# Editing a minibinder against a Spirulina thioredoxin fold protein

The target is a thioredoxin fold domain-containing protein from Spirulina, possibly represented here by just one domain. Its binding site combines exposed loops with a short, largely nonpolar helix.

Target sequence: MMLQLQKWGCAIGLILSCWLLTLQTAQASSLAGLATLRSLAREAIPYTEALANGKPTVIEFYADWCTTCQGLAKTMQAIEQDYGDRVNFVMLNIDEPQWAPQIAANQVTGVPQLTFLDRQHQVQRQVVGAVPQAILAQMMVQLEDS

Starting 91-residue minibinder: DEEEEEDELSEQKFEMIYAYIKYLKAYQSVDEDDEKKREAFFKHLKIKLKMIARANFSKAEKKFFFKKVEEVLGDDDDSKDLLKLVKKLLQ

The two are predicted to dock like this:
């Protein structure tokens, strides 16, 4: 008598709540992703300044229309909060013509593309596409040790 | 029926097309005497075109893109070569 009806009622309520939450988070995620991407770009250190200050550098090549870039933005924000004092975070929009030389020099074939430069501006790693946060954190540790 | 134009032309695809066209116009404004810059721009135009070719554009989106490219390109040899490449990759 104890448990069956209450358990079924709770399960149905939780399932409906999950569906509503997934719908809300999908919409918020889409808008938040682009907003975060643009915020990261506005706050990024200028390219020439990054090459002058003696820190290692992560360059993200991106575009506003790039949904993978938008999805990565929260991860990059978290990484920047942890490493921003020790590593330059530079963002280069591939749709801006001024970066054509850097796009060619870095062999950009898709977005997002991350290029990891050591303190001597030597390329330590290049990655195309989304990167899980745990893997990206490992790459940051390796960059600091290089 | 499969050839009917879809009214679902993606906003993302329109943004990709207009970004490409903006870049193409910037390339056309590069000083002809700056060979390194022109070569870098042209190489990048081909890279961006390959990104478009891999993005699963619908038939309608391909037609729209091709039209926009034609409207911007001139009659010079480089423009003709780029147009051929666009046709080949987006066929």
């Amino acid at each position: 008598m104890m448990l069956q009806l209450q358990k079924w009622g709770c399960a149905i309520g939780l399932i409906l709540s999950c569906w509503l939450l997934t719908l809300q988070t999908a919409q918020a995620s889409s808008l938040a992703g682009l907003a975060t991407l643009r915020s990261l770009a506005r706050e990024a250190i200028p390219y020439t300044e990054a090459l002058a200050n003696g820190k290692p550098t992560v360059i993200e090549f991106y575009a506003d229309w790039c949904t993978t870039c938008q999805g990565l933005a929260k991860t990059m924000q978290a990484i920047e909060q942890d490493y921003g004092d020790r590593v330059n975070f530079v963002m280069l929009n591939i749709d801006e013509p001024q970066w054509a030389p850097q796009i060619a020099a870095n062999q950009v074939t898709g977005v997002p593309q991350l290029t990891f430069l050591d303190r001597q501006h030597q390329v330590q790693r290049q990655v195309v596409g989304a990167v899980p946060q745990a893997i990206l954190a490992q790459m940051m540790v390796q960059l600091e040790d290089s | 029926d499969e050839e009917e134009e879809e009214d679902e032309l993606s906003e993302q695809k329109f943004e990709m097309i207009y970004a490409y066209i903006k870049y193409l116009k910037a390339y056309q404004s590069v000083d002809e005497d700056d060979e390194k810059k022109r070569e870098a721009f042209f190489k990048h135009l081909k890279i961006k075109l390959k990104m478009i070719a891999r993005a699963n554009f619908s038939k309608a989106e391909k037609k729209f893109f091709f039209k926009k490219v034609e409207e911007v390109l001139g009659d010079d040899d480089d423009s003709k070569d780029l147009l051929k490449l666009v046709k080949k990759l987006l066929q």

All structures and outcomes below came from computational prediction, not from assays. Edited residues always belonged to the binder, and each mutant was built from and compared with the best design so far, initially the starting sequence.

## Helices 1 and 2 along the target's loops

The first mutant combined Met16 to Trp in helix 1 with Met51 to Gln in helix 2. With these edits in place, predicted binding was weaker. Met16 had rested on the target's Trp65, and Met51 on its Ile94 and Gly110. The mutant could not be placed reliably, so neither added bulk nor added polarity could be singled out.

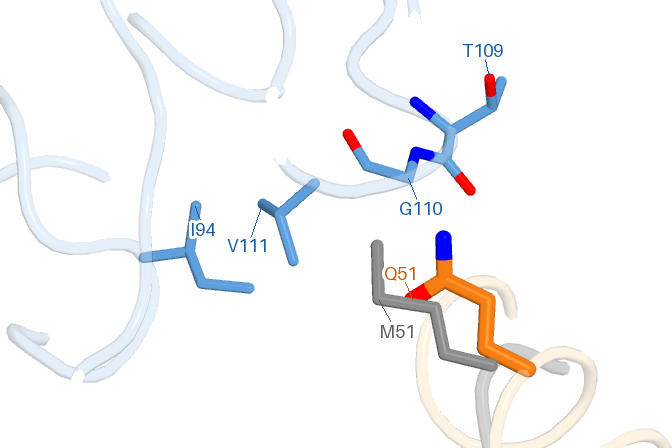
Met51 to Gln, overlaid on the earlier pose near target Ile94, Thr109 and Gly110, with the old side chain gray, the new one orange and target residues blue. The close-ups each come from a single predicted structure, whose polar contacts are dashed; a bond that most other predictions lack is treated as absent in the text.

As far as predicted binding went, Ala19 to Asn with Ala26 to Val was detrimental. These helix 1 alanines had lain against the target's Asp95 and Pro97, respectively. Larger side chains may have crowded them, but the resulting complex was too uncertain to tell.

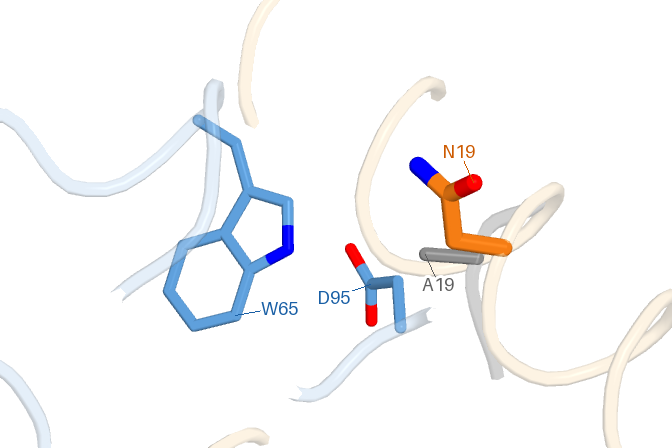
Ala19 to Asn beside target Trp65 and Asp95.

The computed consequence of Ala19 to Gly with Ala26 to Met was weakened binding. Glycine removed the methyl group facing target Asp95 and tends to loosen helices, while methionine needed more room beside target Pro97. No dependable pose emerged to separate these possibilities.

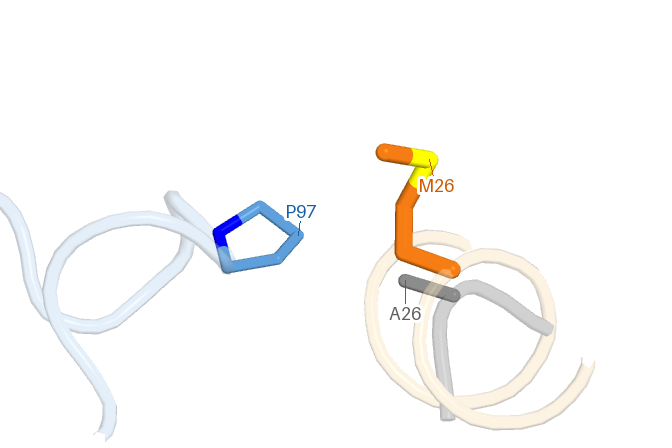
Ala26 to Met beside target Pro97.

Lys48 to Gln, in helix 2, yielded a binder predicted to grip the target less firmly. Lysine had formed a salt bridge with the target's Asp95, which neutral glutamine cannot reproduce. The mutant's placement became unreliable, suggesting that this charge pair helped position the binder.

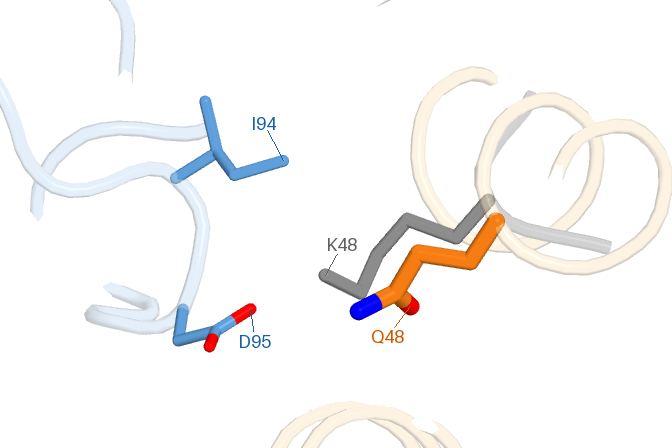
Lys48 to Gln near target Ile94 and Asp95.

## Around the target's nonpolar helix

With Ala19 to Thr and His44 to Trp in place, modelled binding was weaker. Ala19 had touched target Asp95, while His44, in helix 2, had leaned on target Ile94 and Ile103. Both replacements were bulkier, so crowding was plausible, although no trustworthy arrangement was found.

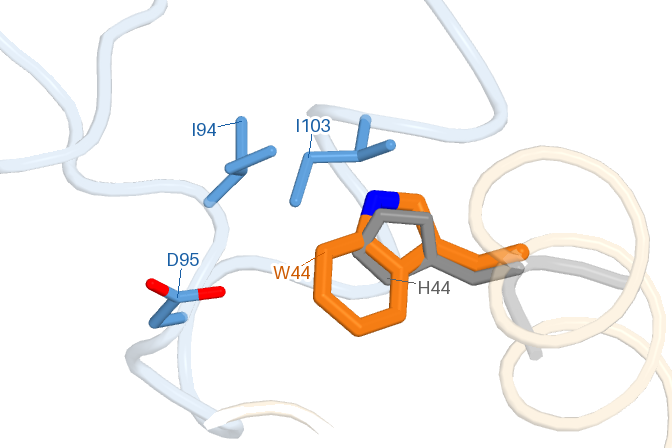
His44 to Trp, overlaid on the earlier pose near target Ile94, Asp95 and Ile103.

For predicted binding, His44 to Ser alone was highly beneficial. Serine kept the contact with target Ile103 and exchanged Ile94 for Ala100. The binder's Tyr23 gained contacts with target Asp95 and Ala100, and its Ala40 reached target Pro101, though its Ile47 left target Thr109. A small side chain probably let the helices settle closer. This mutant became the best design so far.

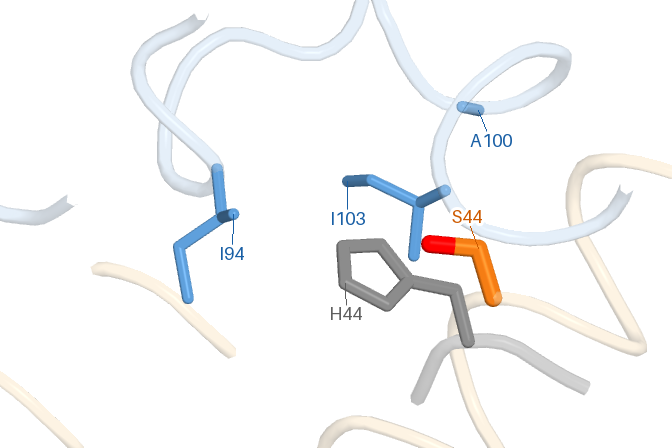
His44 to Ser among target Ile94, Ala100 and Ile103.

The predicted consequence of Ile47 to Val, in helix 2, was preserved binding. Isoleucine had nestled against target Ile103, whereas the shorter valine only grazed target Val108. The binder's Met51 lost target Val108 and Thr109, but its Ser44 gained a hydrogen bond to the target's Ala100 backbone, perhaps compensating. The edit was not kept.

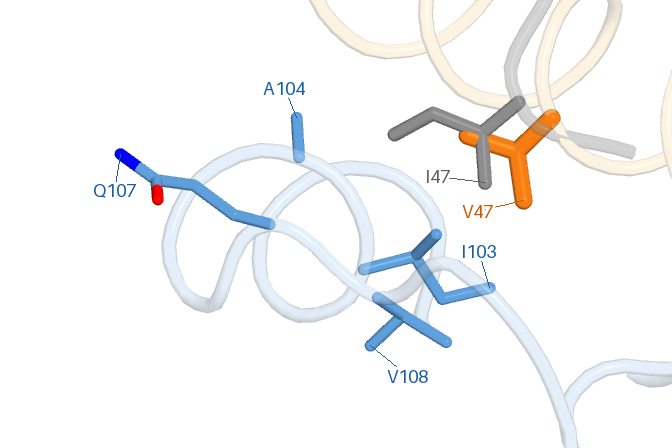
Ile47 to Val near target Ile103, Ala104 and Val108.

Gln28 to Val, in helix 1, yielded a binder expected to grip the target more firmly. Neither side chain made lasting contact with the target, so the contacts did not explain the gain. Val28 joined Ser44 in the best design so far.

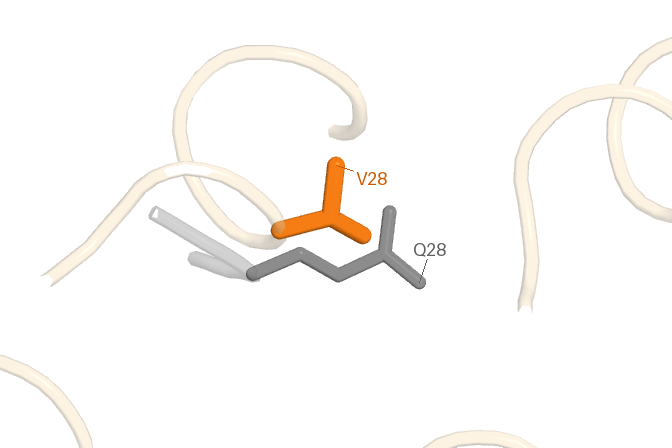
Gln28 to Val, with no target residue close enough to draw.

With Ala40 to Glu in helix 2, predicted binding was much weaker. Both side chains touched the target's Pro101, so that contact survived. Glutamate may have been costly because it brought charge to a nonpolar ring, near the target's acidic Asp95 and Glu96.

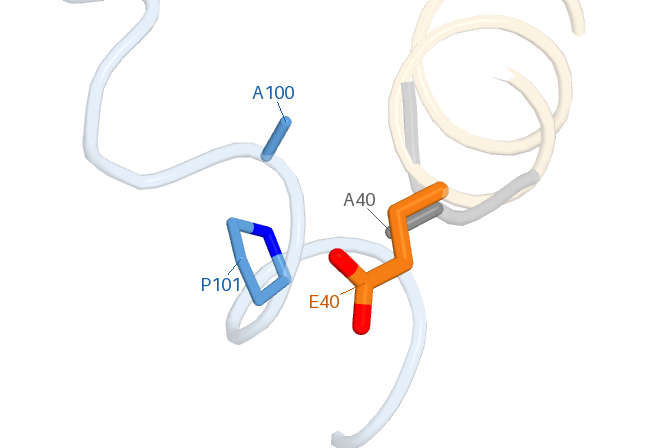
Ala40 to Glu beside target Ala100 and Pro101.

In terms of computed binding, Ser44 to Asp was severely detrimental. Serine had fitted against target Ala100 and Ile103, neither of which can balance a buried charge, and the aspartate mutant had no credible pose. Together with histidine and tryptophan, this suggested that position 44 needed to be both small and uncharged.

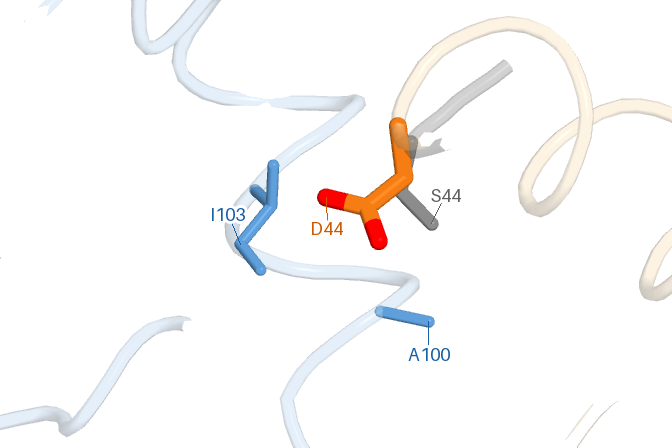
Ser44 to Asp, overlaid on the earlier pose near target Ala100 and Ile103.

The modelled consequence of Phe41 to Tyr in helix 2, with Val86 to Ala in helix 4, was weakened binding. Tyrosine retained phenylalanine's contacts with target Pro97 and Ala100, and position 86 stayed off the interface. The binder's Lys22 gained a salt bridge to target Glu96, and its Tyr23 a hydrogen bond to the target's Ile94 backbone. However, binder Ser44 and Ile47 lost target Ile103, and Met51 lost target Val108. Those nonpolar losses may have outweighed the gains, and either edit could have caused them.

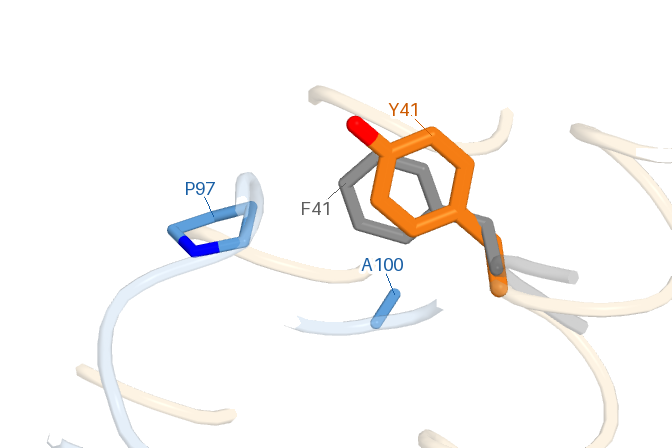
Phe41 to Tyr against target Pro97 and Ala100.

## The flank formed by target Trp65 and Thr109

Asp33 to Ser in a loop, with Met51 to Ile, yielded a binder predicted to grip more firmly. Position 33 had no stable target contact before or after. Ile51 kept methionine's contacts with target Val108, Thr109 and Gly110 but released Ile94, which the binder's Lys48 now met. The binder's Ile52 also reached target Trp65. A compact, branched side chain may have seated helix 2 better, though neither edit was tested alone. Both entered the best design so far.

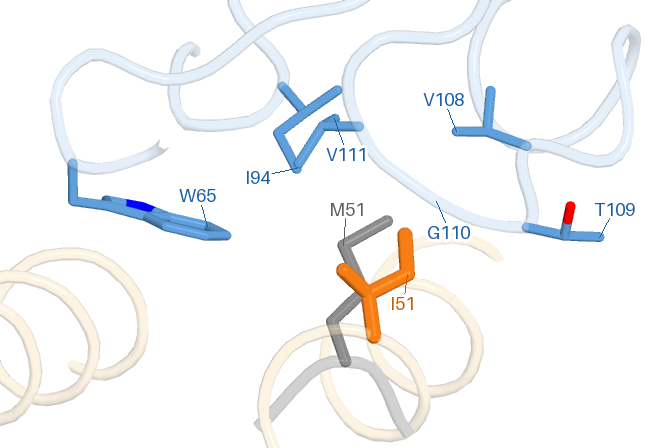
Met51 to Ile near target Trp65, Ile94, Val108, Thr109 and Gly110.

With Tyr23 to Ile and Arg54 to Asn in place, expected binding was far weaker. Tyr23, in helix 1, had spanned target Asp95, Glu96 and Pro97, while Arg54, in helix 2, had hydrogen-bonded to the target's Thr109 backbone. Both replacements had less reach, and the complex could no longer be modelled reliably.

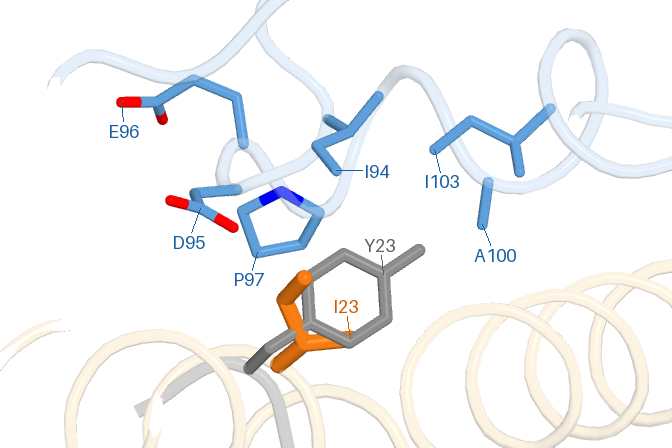
Tyr23 to Ile near target Asp95, Glu96 and Pro97.

As far as modelled binding went, Gln12 to Glu in helix 1 was detrimental. Glutamine had hydrogen-bonded to the target's Trp65 backbone, but glutamate merely brushed target Trp65 and Thr67, probably because it lacks the amide hydrogen donor. The binder's Lys48 and Ile52 also lost their new packing contacts.

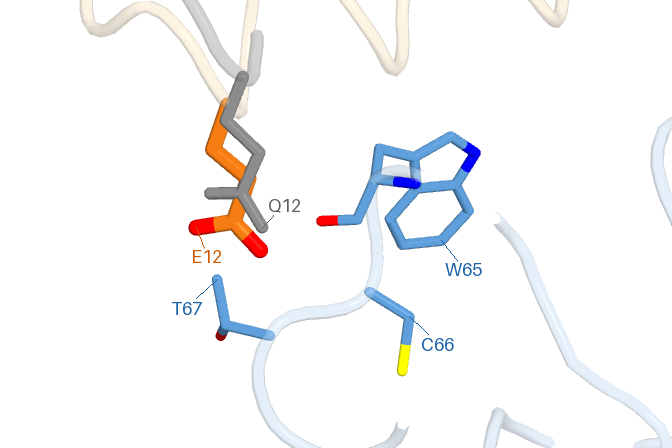
Gln12 to Glu beside target Trp65, Cys66 and Thr67.

The predicted consequence of Ile47 to Val, now alongside Ile51, was weakened binding. Valine still touched target Ile103 and Val108, but binder Lys48 lost its packing against target Ile94, and binder Ile52 left target Trp65. An edit that was neutral earlier thus appeared to depend on its neighbours.

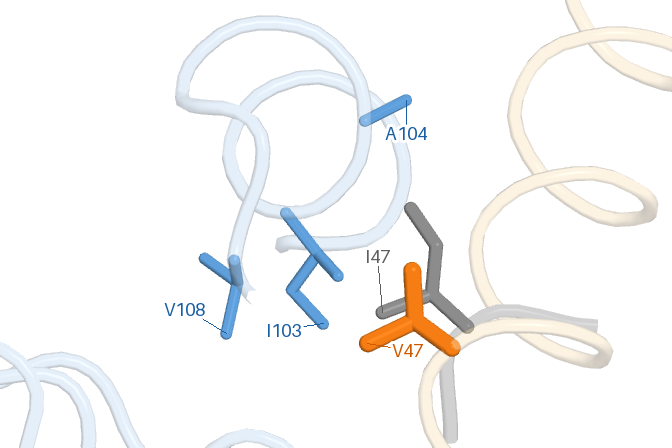
Ile47 to Val near target Ile103, Ala104 and Val108.

## Across the interface and behind it

Gln12 to Glu with Tyr23 to Ile yielded a binder computed to grip far less firmly. The pair removed the amide bonded to target Trp65 and the ring covering target Asp95 through Pro97, leaving no convincing pose. Since Glu12 alone had cost less, losing tyrosine probably added to the damage.

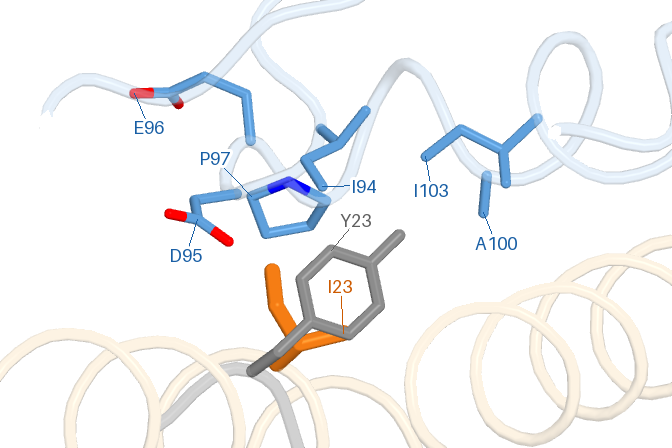
Tyr23 to Ile near target Ile94, Asp95, Glu96 and Pro97.

With Gln12 to Glu and Ala40 to Glu in place, predicted binding was weaker. Glu12 again lost the hydrogen bond to target Trp65. Ala40 had only skimmed target Ala100, Pro101 and Ala104, whereas Glu40 pressed against Pro101. The contacts did not explain why this pair cost less than Glu40 alone had in an earlier design.

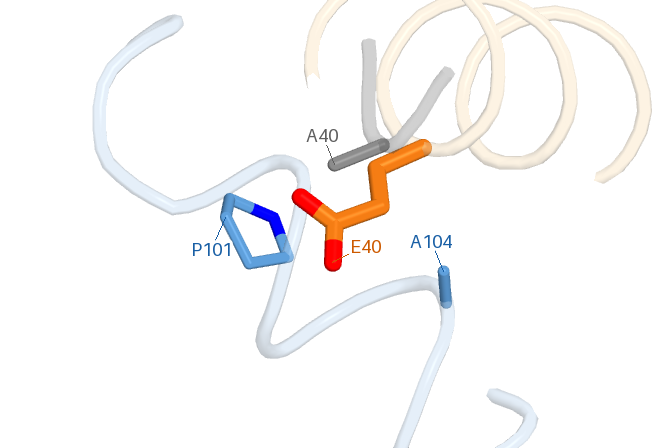
Ala40 to Glu near target Pro101 and Ala104.

For expected binding, Phe66 to Leu in helix 3 was neutral. Neither hydrophobic side chain engaged the target consistently, and the edit was not retained.

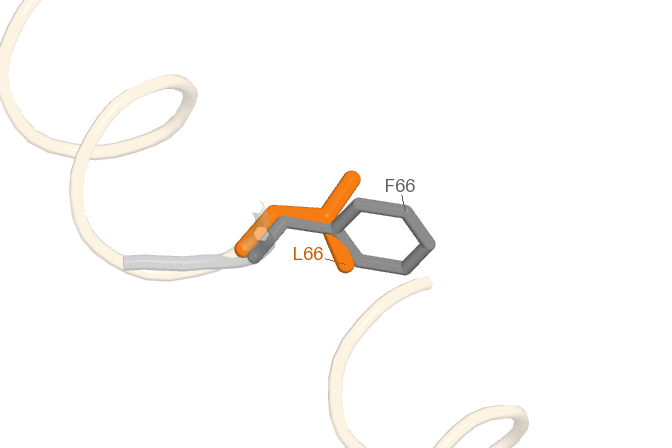
Phe66 to Leu, with no target residue close enough to draw.

## What the target wants from a binder

The best design overall carried Gln28 to Val, Asp33 to Ser, His44 to Ser and Met51 to Ile. It had a confidently modelled interface and was predicted to bind far better than the starting design.

Final sequence: DEEEEEDELSEQKFEMIYAYIKYLKAYVSVDESDEKKREAFFKSLKIKLKIIARANFSKAEKKFFFKKVEEVLGDDDDSKDLLKLVKKLLQ

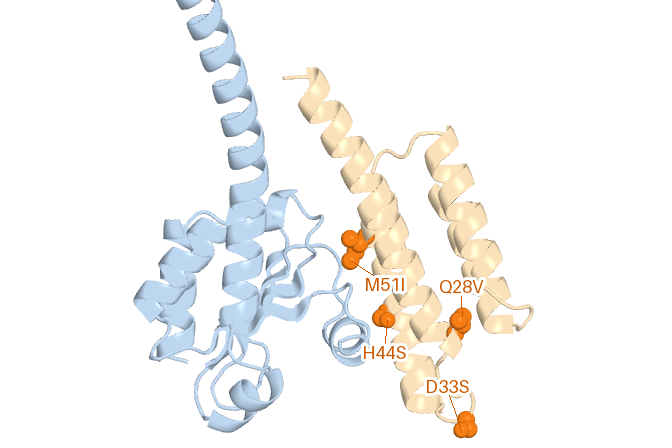
The final complex, with the target pale blue, the binder pale orange and side chains changed from the start as orange spheres.

On binder helix 2, the predictions favored a small, uncharged residue at 44 against target Ala100 and Ile103, and nonpolar side chains at 41, 47 and 51 along the surface from target Pro97 to Gly110. Lys48 supplied the positive partner for target Asp95, and Arg54 a hydrogen bond to the target's Thr109 backbone.

On helix 1, they favored an amide at 12 for the target's Trp65 backbone and an aromatic ring at 23 over target Asp95 through Pro97. Met16 and the alanines at 19 and 26 also appeared worth keeping, although these positions, like 23, 41, 51 and 54, were only changed in pairs. Val28 helped for reasons the contacts left open.

The predictions argued against acidic side chains at 12, 40 and 44, bulk at 44, removing the charge at 48, and shortening Ile47 once Ile51 was present.